Scientist: A phenylalanine stands out on one helix of this site, with charged residues beside it and a run of nonpolar ones beyond. The target is bacterial ribonuclease 3, which cleaves double-stranded RNA.

Its sequence is: MTGQQAERVKTLEARLGASFPRPELALTALTHKSWINEHRSEGAQDNERLEFLGDAVINLAVGHRLMERFPQMKEGELTPLRARIVNEEGLSRIARRLGLGELLLLGRGEELSGGRDKHSLLANALEAVFAAVYLGEGLGPVMALVDRHFAEALEGVAQALSRQDYKTKLQESAQERLKLTPRYRTVSETGPDHEKIFEVQVLLGEEVYATATGRSKKDAEQMAARTALDEWHKRIEKPEAVISPASPSPKEDPPG

The starting design is a 64-residue minibinder: SISEEERARLEERLRELREELDGLMDEYFALIRNGASDEELDRNLRKFAAVLEAAEEIYERLQQ

Predicted starting complex, target first:
């Protein structure tokens, strides 16, 4: 392994937060098959074997963490939640944050076609890197890397699961205390079709209790319910305060 | 180098090992869901590791 290749592996170690007792595995994980096609005489191996292993290892590790964090998860819920995290887009996002693209060994054709920025190559390299960690140190260090680098994705799932509780909690409170069912009203939809932002109000009777936004109507409704529960608790704990409804948006989008 | 017949046989075996890995992963998750002991989980993980080693050996031969 050359000095430049060893430096590349040290950079990966620093960014990843792990060591490679077998640095040749780390180099293999960074080696795309296009490199091997142009450097056959050097006896190097590409990362395809490692990516296959890494796919299995990452899915198992992420699934394990999901089950530990959400023990109430129903049968059949794990696979779609795991797929929200372990997919080409999600893996490539993590790979970009680690700067894996600049560490890849690519053949000239692949380099010129923008291979360092391709979702598929980045995702595959990340899988291969995790496989190299697994083969070097076993599952324990892989779990630690999942905790470090998948933390945002895992938290996003946690927040999504928790948000589903807010509408139910508000319904139960409103029915018990007011004999009312919360109603939700979309007041605006802005942005391009693939990046829509929805603004939703929740109403108890005629009063608007909260307004919130989200990437879908369901997300915005959950956030509105969360905000309404917070306002509900404040009003109950401080009944002397006169609370006017929040000013509605001046937009005329609802009902249609 | 390996013959076309040997390559086909190795590719079929690799496909079988991939299916076995998927099955062991599903079993691992089922064990966690059912509150399995650490020993039961470790036994499943040892099978998982053995299948990964077998797949690695086949991949190395297919790279020739």
């Amino acid at each position: 392994m050359t000095g430049q290749q060893a430096e590349r592996v040290k950079t990966l170690e620093a960014r990843l937060g792990a060591s490679f007792p077998r640095p040749e595995l780390a180099l293999t994980a960074l080696t795309h098959k296009s490199w091997i096609n142009e450097h056959r005489s050097e006896g190097a191996q590409d990362n395809e074997r490692l990516e296959f292993l890494g796919d299995a290892v990452i899915n198992l590790a992420v699934g394990h963490r999901l089950m530990e964090r959400f023990p109430q998860m129903k049968e059949g819920e794990l696979t779609p939640l795991r797929a929200r995290i372990v997919n080409e887009e999600g893996l490539s996002r993590i790979a970009r944050r680690l700067g894996l693209g600049e560490l890849l060994l690519l053949g000239r054709g692949e380099e010129l076609s923008g291979g360092r920025d391709k979702h598929s190559l980045l995702a595959n390299a990340l899988e291969a890197v995790f496989a190299a960690v697994y083969l070097g140190e076993g599952l324990g260090p892989v779990m630690a890397l999942v905790d470090r680098h998948f933390a945002e994705a895992l938290e996003g799932v946690a927040q999504a699961l928790s948000r589903q509780d807010y509408k139910t909690k508000l319904q139960e409170s409103a029915q018990e205390r007011l004999k009312l069912t919360p109603r939700y009203r979309t007041v605006s939809e802005t942005g391009p079709d693939h990046e829509k932002i929805f603004e939703v109000q929740v109403l108890l009777g005629e009063e608007v209790y909260a307004t919130a936004t989200g990437r879908s109507k369901k997300d915005a409704e959950q956030m509105a319910a969360r905000t309404a529960l917070d306002e509900w608790h404040k009003r109950i704990e401080k009944p002397e305060a006169v609370i006017s409804p929040a000013s509605p948006s001046p937009k005329e989008d609802p009902p249609g | 180098s390996i013959s076309e017949e040997e390559r086909a046989r190795l590719e079929e075996r690799l496909r079988e090992l991939r299916e076995e890995l998927d099955g062991l992963m599903d079993e691992y998750f089922a064990l966690i869901r059912n509150g399995a002991s650490d020993e039961e989980l470790d036994r499943n993980l040892r099978k998982f590791a053995a299948v990964l080693e077998a797949a690695e050996e086949i991949y190395e031969r297919l790279q020739q």

How do the two meet?

Colleague: Two binder helices lie across the site. The binder's R18, L21 and Y59 surround that phenylalanine, target F52, while its M25, Y28, F29 and F48 gather around target L60. Every structure and outcome here comes from computational prediction, and none from an experiment.

Scientist: Taking that design as the parent, what does Y28H do?

Colleague: It is predicted to strengthen binding greatly, and this mutant becomes the parent. On helix 1, tyrosine rests against target L60 and H64 and hydrogen-bonds to H64. Histidine keeps the L60 contact and the hydrogen bond, and binder E56 now forms a salt bridge with target R49. The smaller polar ring may let the helices settle more comfortably.

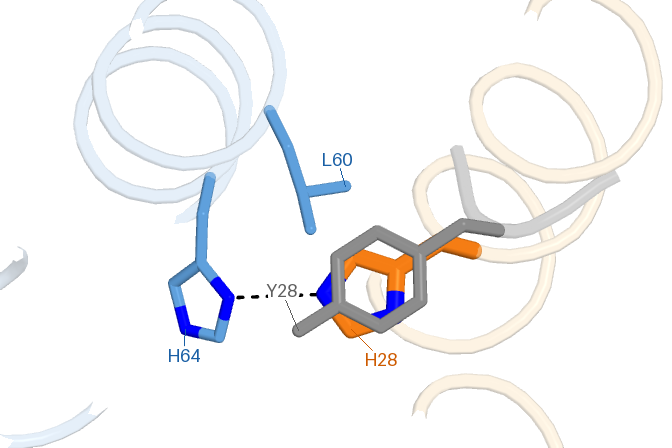
Y28H beside target L60 and H64, with the old side chain in gray, the new one in orange and target residues in blue. Throughout, dashed lines are the polar contacts of just the one model drawn; a bond that most other predictions lack is treated as absent in the text.

Scientist: What about A49L?

Colleague: That is computed to be strongly unfavorable. The alanine on helix 2 only grazes target Y134, and with leucine the binder has no reliable placement. There may be too little room for a large side chain.

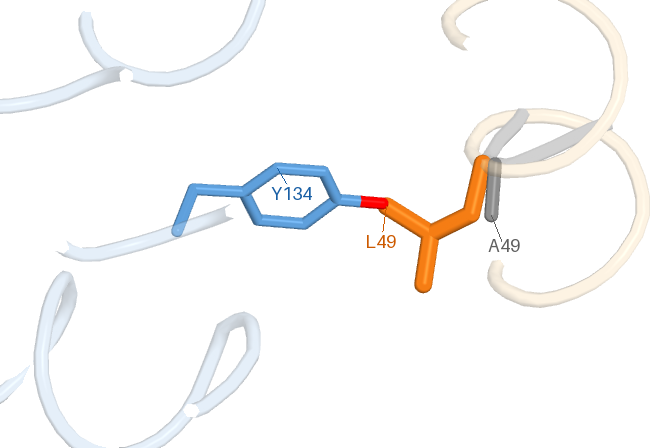
A49L laid onto the parent's pose, near target Y134.

Scientist: And Y59F?

Colleague: It is expected to enhance affinity and is carried forward. Either ring on helix 2 lies against target R49 and F52, and the mutant adds a contact between binder M25 and target R82. The ring appears to do the work, with no need for the hydroxyl.

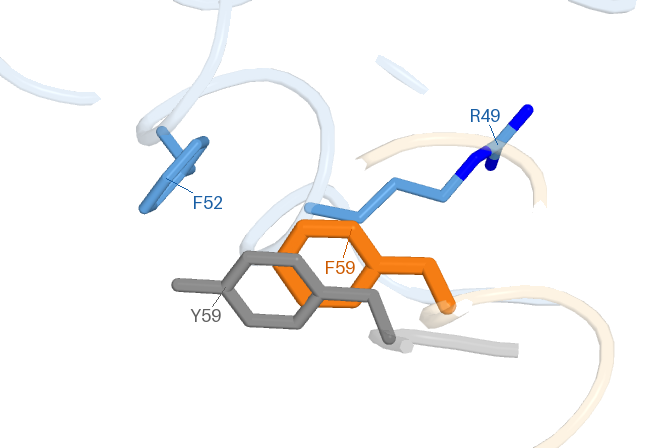
Y59F with target R49 and F52.

Scientist: How does L21F/A30Q fare?

Colleague: The pair is predicted to weaken binding sharply. In the parent's helix 1, L21 touches target F52 and A30 has no lasting contact. The mutant cannot be placed with confidence. Crowding by the new ring is plausible, but the two mutations aren't separated.

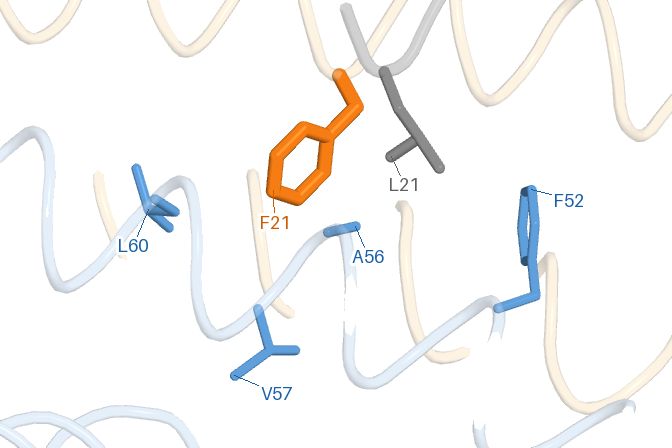
L21F with target F52, A56, V57 and L60.

Scientist: What happens with N34A?

Colleague: Predicted binding is essentially unchanged, so the parent stays. Neither side chain at this helix 1 position steadily engages the target.

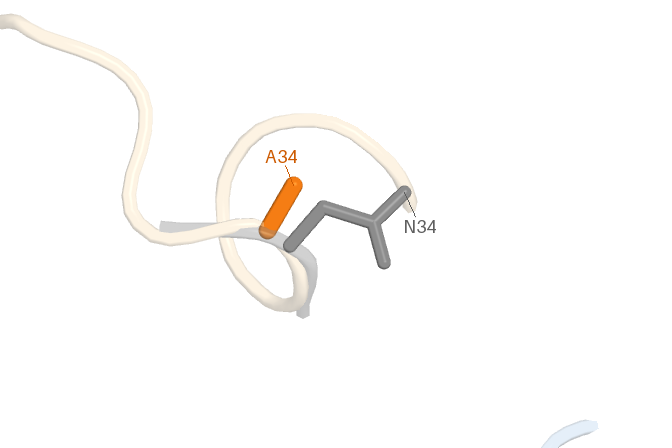
N34A, with no target residue near enough to draw.

Scientist: And F29G?

Colleague: A large reduction in affinity is expected. The helix 1 phenylalanine spans target L60, G63, M67 and L78, whereas glycine just brushes target M67 and E75. Binder H28 gains packing against target H64, but binder M25 leaves target R82. In this parent, apparently, nothing makes up for the missing nonpolar surface.

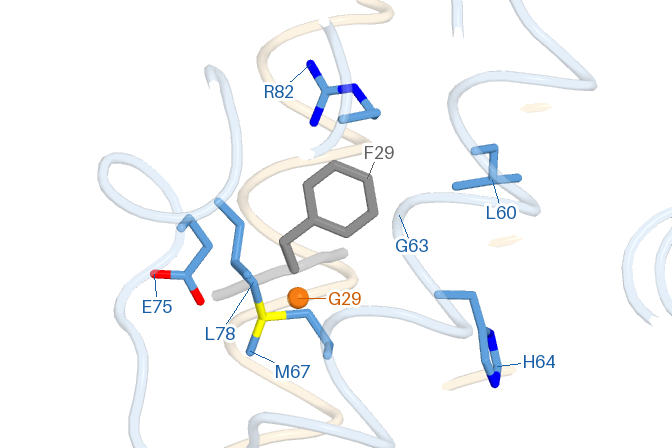
F29G among target residues including L60, G63, M67 and L78.

Scientist: What comes of F48Y/E56R?

Colleague: Together they are computed to be highly unfavorable. Both sit on helix 2. Tyrosine still meets target A56 and L60, but arginine gives up the salt bridge to target R49 and lies against F52 instead. The binder shifts, its L45 gaining contacts while its R18 and L21 leave target F52 and its R18 loses a salt bridge to target D55. Charge reversal near an arginine, a hydroxyl in a nonpolar patch, or both could be responsible.

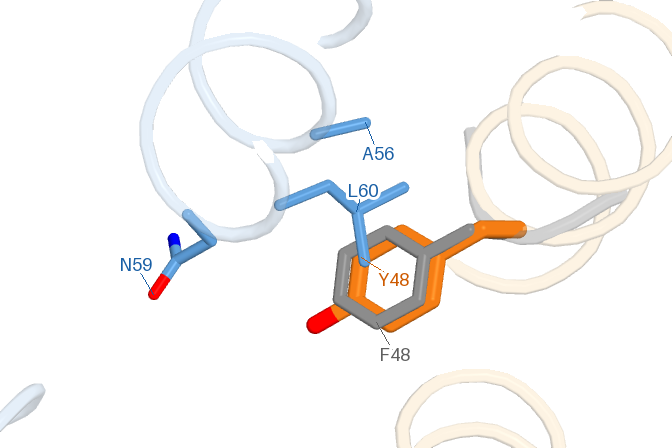
F48Y with target A56, N59 and L60, the parent laid onto the new pose.

Scientist: How about H28K/A55Q?

Colleague: Binding is predicted to weaken greatly. In the parent, H28 hydrogen-bonds to target H64, and A55 on helix 2 sits against target F52. The mutant gives no trustworthy arrangement to inspect. Lysine may replace the compact ring poorly, or glutamine may be too bulky.

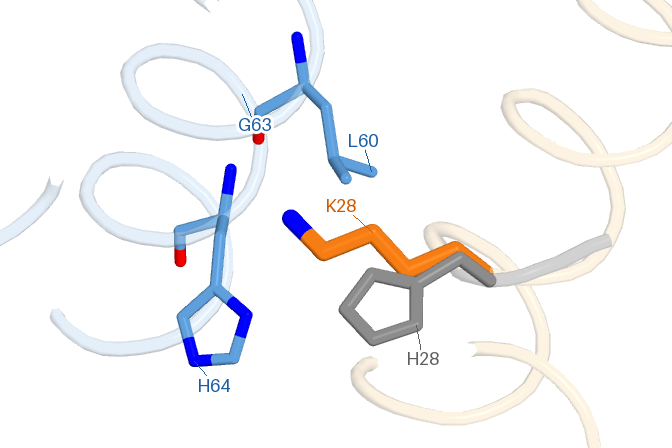
H28K laid onto the parent's pose, with target L60, G63 and H64.

Scientist: And R18E/A55S?

Colleague: That mutant is expected to reduce affinity. Both positions still touch target F52, but the salt bridge to target D55 gives way to neighboring negative charges, and binder M25 loses target R82. Repulsion is a reasonable suspect, though a polar serine against the target's ring could also cost something.

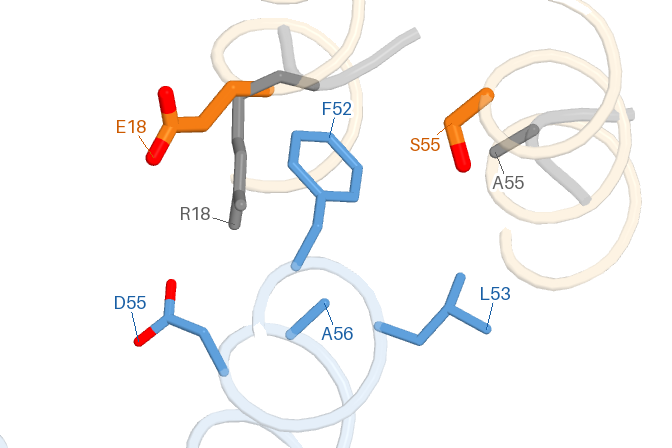
R18E/A55S with target F52, L53, D55 and A56.

Scientist: What does F59V do?

Colleague: It is computed to be very unfavorable. Phenylalanine covers target R49 and F52, while valine hardly reaches F52, and binder M25 again parts from target R82. Since tyrosine also makes both contacts, this position seems to need the reach of a ring as well as nonpolar character.

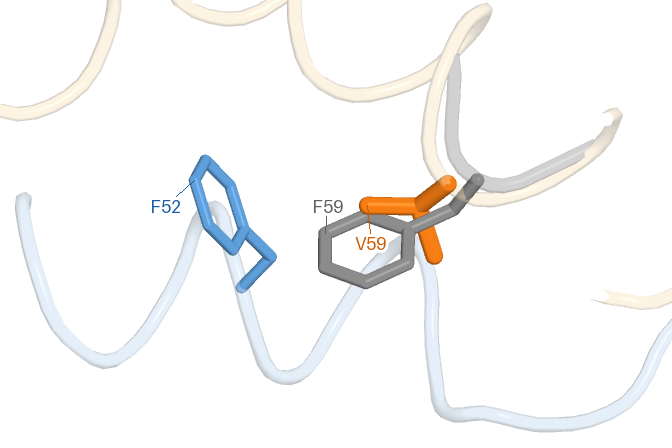
F59V near target F52, the parent laid onto the new pose.

Scientist: And F48L?

Colleague: Much weaker binding is predicted. Leucine keeps target L60 but loses A56. The contacts of binder L21 with target F52 and binder M25 with target R82 go too. The broad ring probably fills space that helps seat both helices.

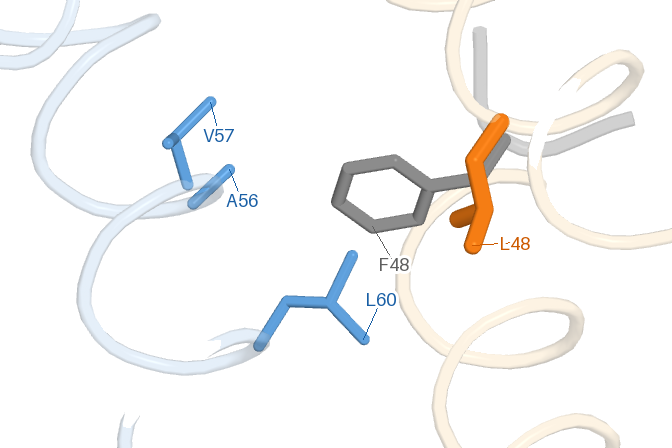
F48L with target A56, V57 and L60.

Scientist: What about R18A?

Colleague: Expected affinity stays about the same, and the parent keeps its arginine. Alanine still touches target F52, although the salt bridge to target D55 disappears, as does binder M25's contact with target R82. Both therefore look dispensable, which suggests that R18E/A55S suffers from the added negative charge, the serine, or both.

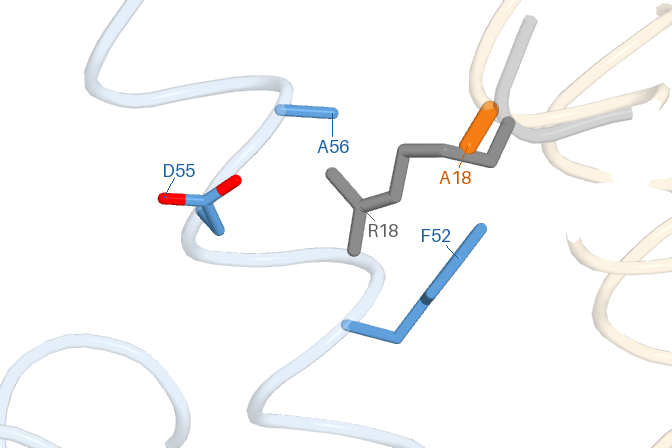
R18A with target F52, D55 and A56.

Scientist: How does I32M turn out?

Colleague: It is predicted to strengthen binding and gives the new parent. On helix 1, isoleucine contacts target H64 and M67. Methionine keeps both and extends to target E68. A flexible chain with no branch next to the backbone may fit this surface better.

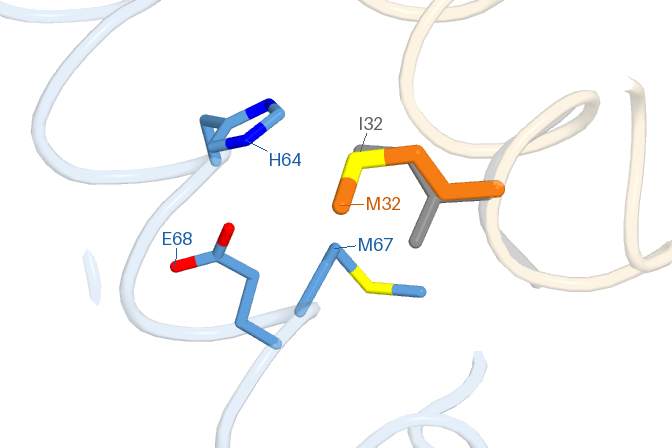
I32M with target H64, M67 and E68.

Scientist: And M32L, at the same position?

Colleague: That is computed to be roughly neutral, so methionine stays. Leucine holds target H64 and M67 but loses E68. The extra contact is thus unlikely to explain methionine's advantage over isoleucine. Shape or helix preference may matter more, as leucine and methionine both suit helices well.

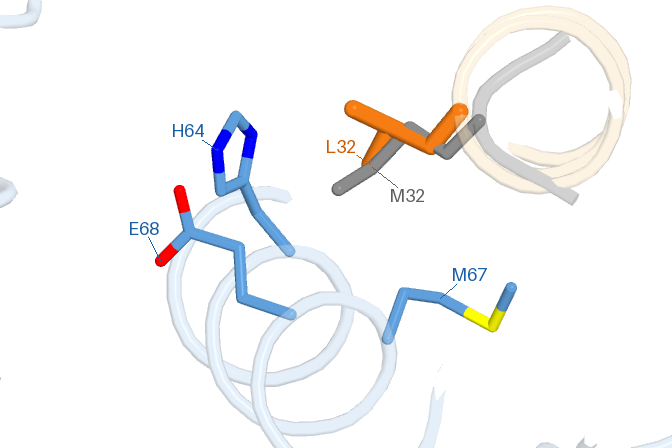
M32L with target H64, M67 and E68.

Scientist: What does M25I/F29G do?

Colleague: The pair is expected to enhance affinity, and both mutations are carried forward. On helix 1, isoleucine retains methionine's contacts with target N59, L60 and R82 and adds A56. Glycine gives up the ring's packing and only skims target M67 and L78. Meanwhile binder L21 reaches target A56, binder L45 meets target L60, and binder D26 forms a salt bridge with target R82.

Scientist: How does that square with F29G alone?

Colleague: The surroundings differ, since the binder now has both I25 and M32. Perhaps they let it settle closer once the ring is gone, so that new contacts repay the loss. No mutant isolates M25I, so it can't take the credit by itself.

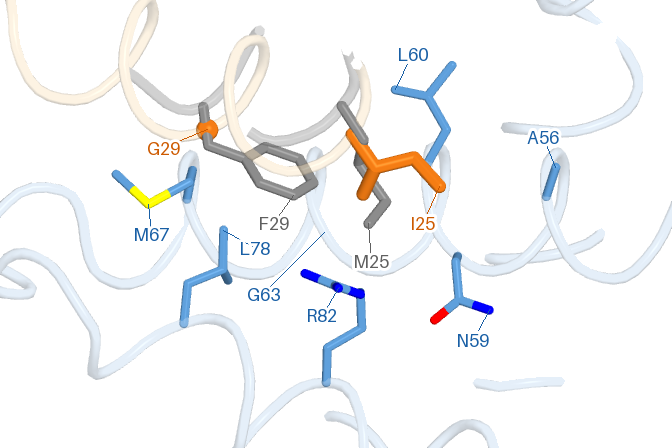
M25I/F29G with target A56, N59, L60, G63, M67, L78 and R82.

Scientist: What about N34I?

Colleague: Little change in binding is predicted, and the parent stands. Like asparagine and alanine, isoleucine finds no stable partner on the target. Neighboring binder R33 loses target K74 at no evident cost.

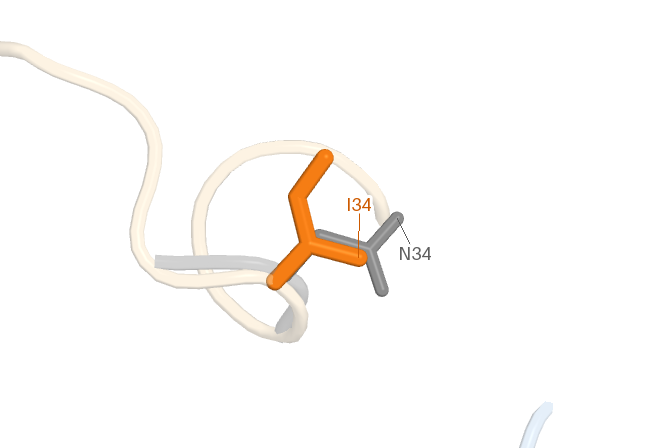
N34I, with no target residue close enough to show.

Scientist: And R33V/A49V?

Colleague: This is computed to be unfavorable and isn't kept. On helix 1, V33 retains arginine's contacts with target M67 and E75 but not K74, while binder V49 still only grazes target Y134. Binder I25 loses target R82, binder M32 loses target E68, and binder E56 loses its salt bridge to target R49. These scattered losses suggest a disturbed fit, which either mutation might cause.

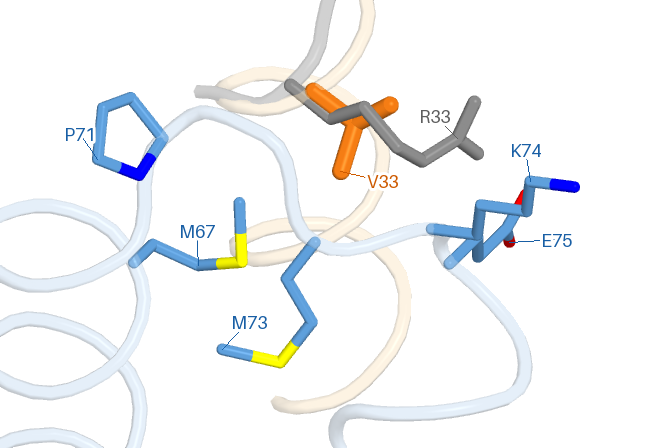
R33V with target M67, P71, M73, K74 and E75.

Scientist: Which design comes out best overall?

Colleague: The one carrying M25I/Y28H/F29G/I32M/Y59F, which is predicted to bind far more strongly than the start and has a confidently modelled interface.

Its sequence is: SISEEERARLEERLRELREELDGLIDEHGALMRNGASDEELDRNLRKFAAVLEAAEEIFERLQQ

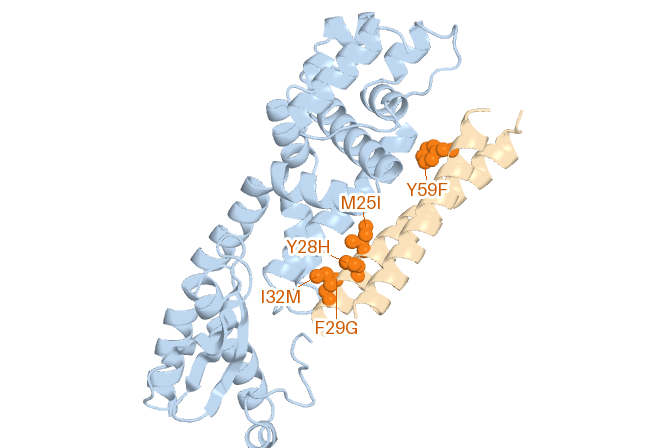
The final complex, with the target in pale blue, the binder in pale orange and side chains that differ from the start as orange spheres.

Scientist: So what does this target want from a binder?

Colleague: The predictions favor closely fitted nonpolar cover for target F52, A56 and L60. On the binder, that means phenylalanine at 48 and 59, with L21, I25 and a small A55 alongside. Toward target H64 and M67, they favor a hydrogen-bonding histidine at binder position 28 and methionine or leucine at 32. Around the edge, binder E56 and D26 pair with target R49 and R82, though neither is changed alone. Binder R18 can give way to alanine, and position 34 tolerates both replacements.

They disfavor smaller aliphatic side chains at binder positions 48 and 59, and leucine at 49. Charge reversals facing target R49 or D55 and extra bulk at binder positions 21 or 55 also look risky, but that evidence comes only from paired mutations. Binder position 29 depends on its neighbors: the predictions favor keeping the ring alongside M25 and I32, and favor glycine only in the company of I25 and M32.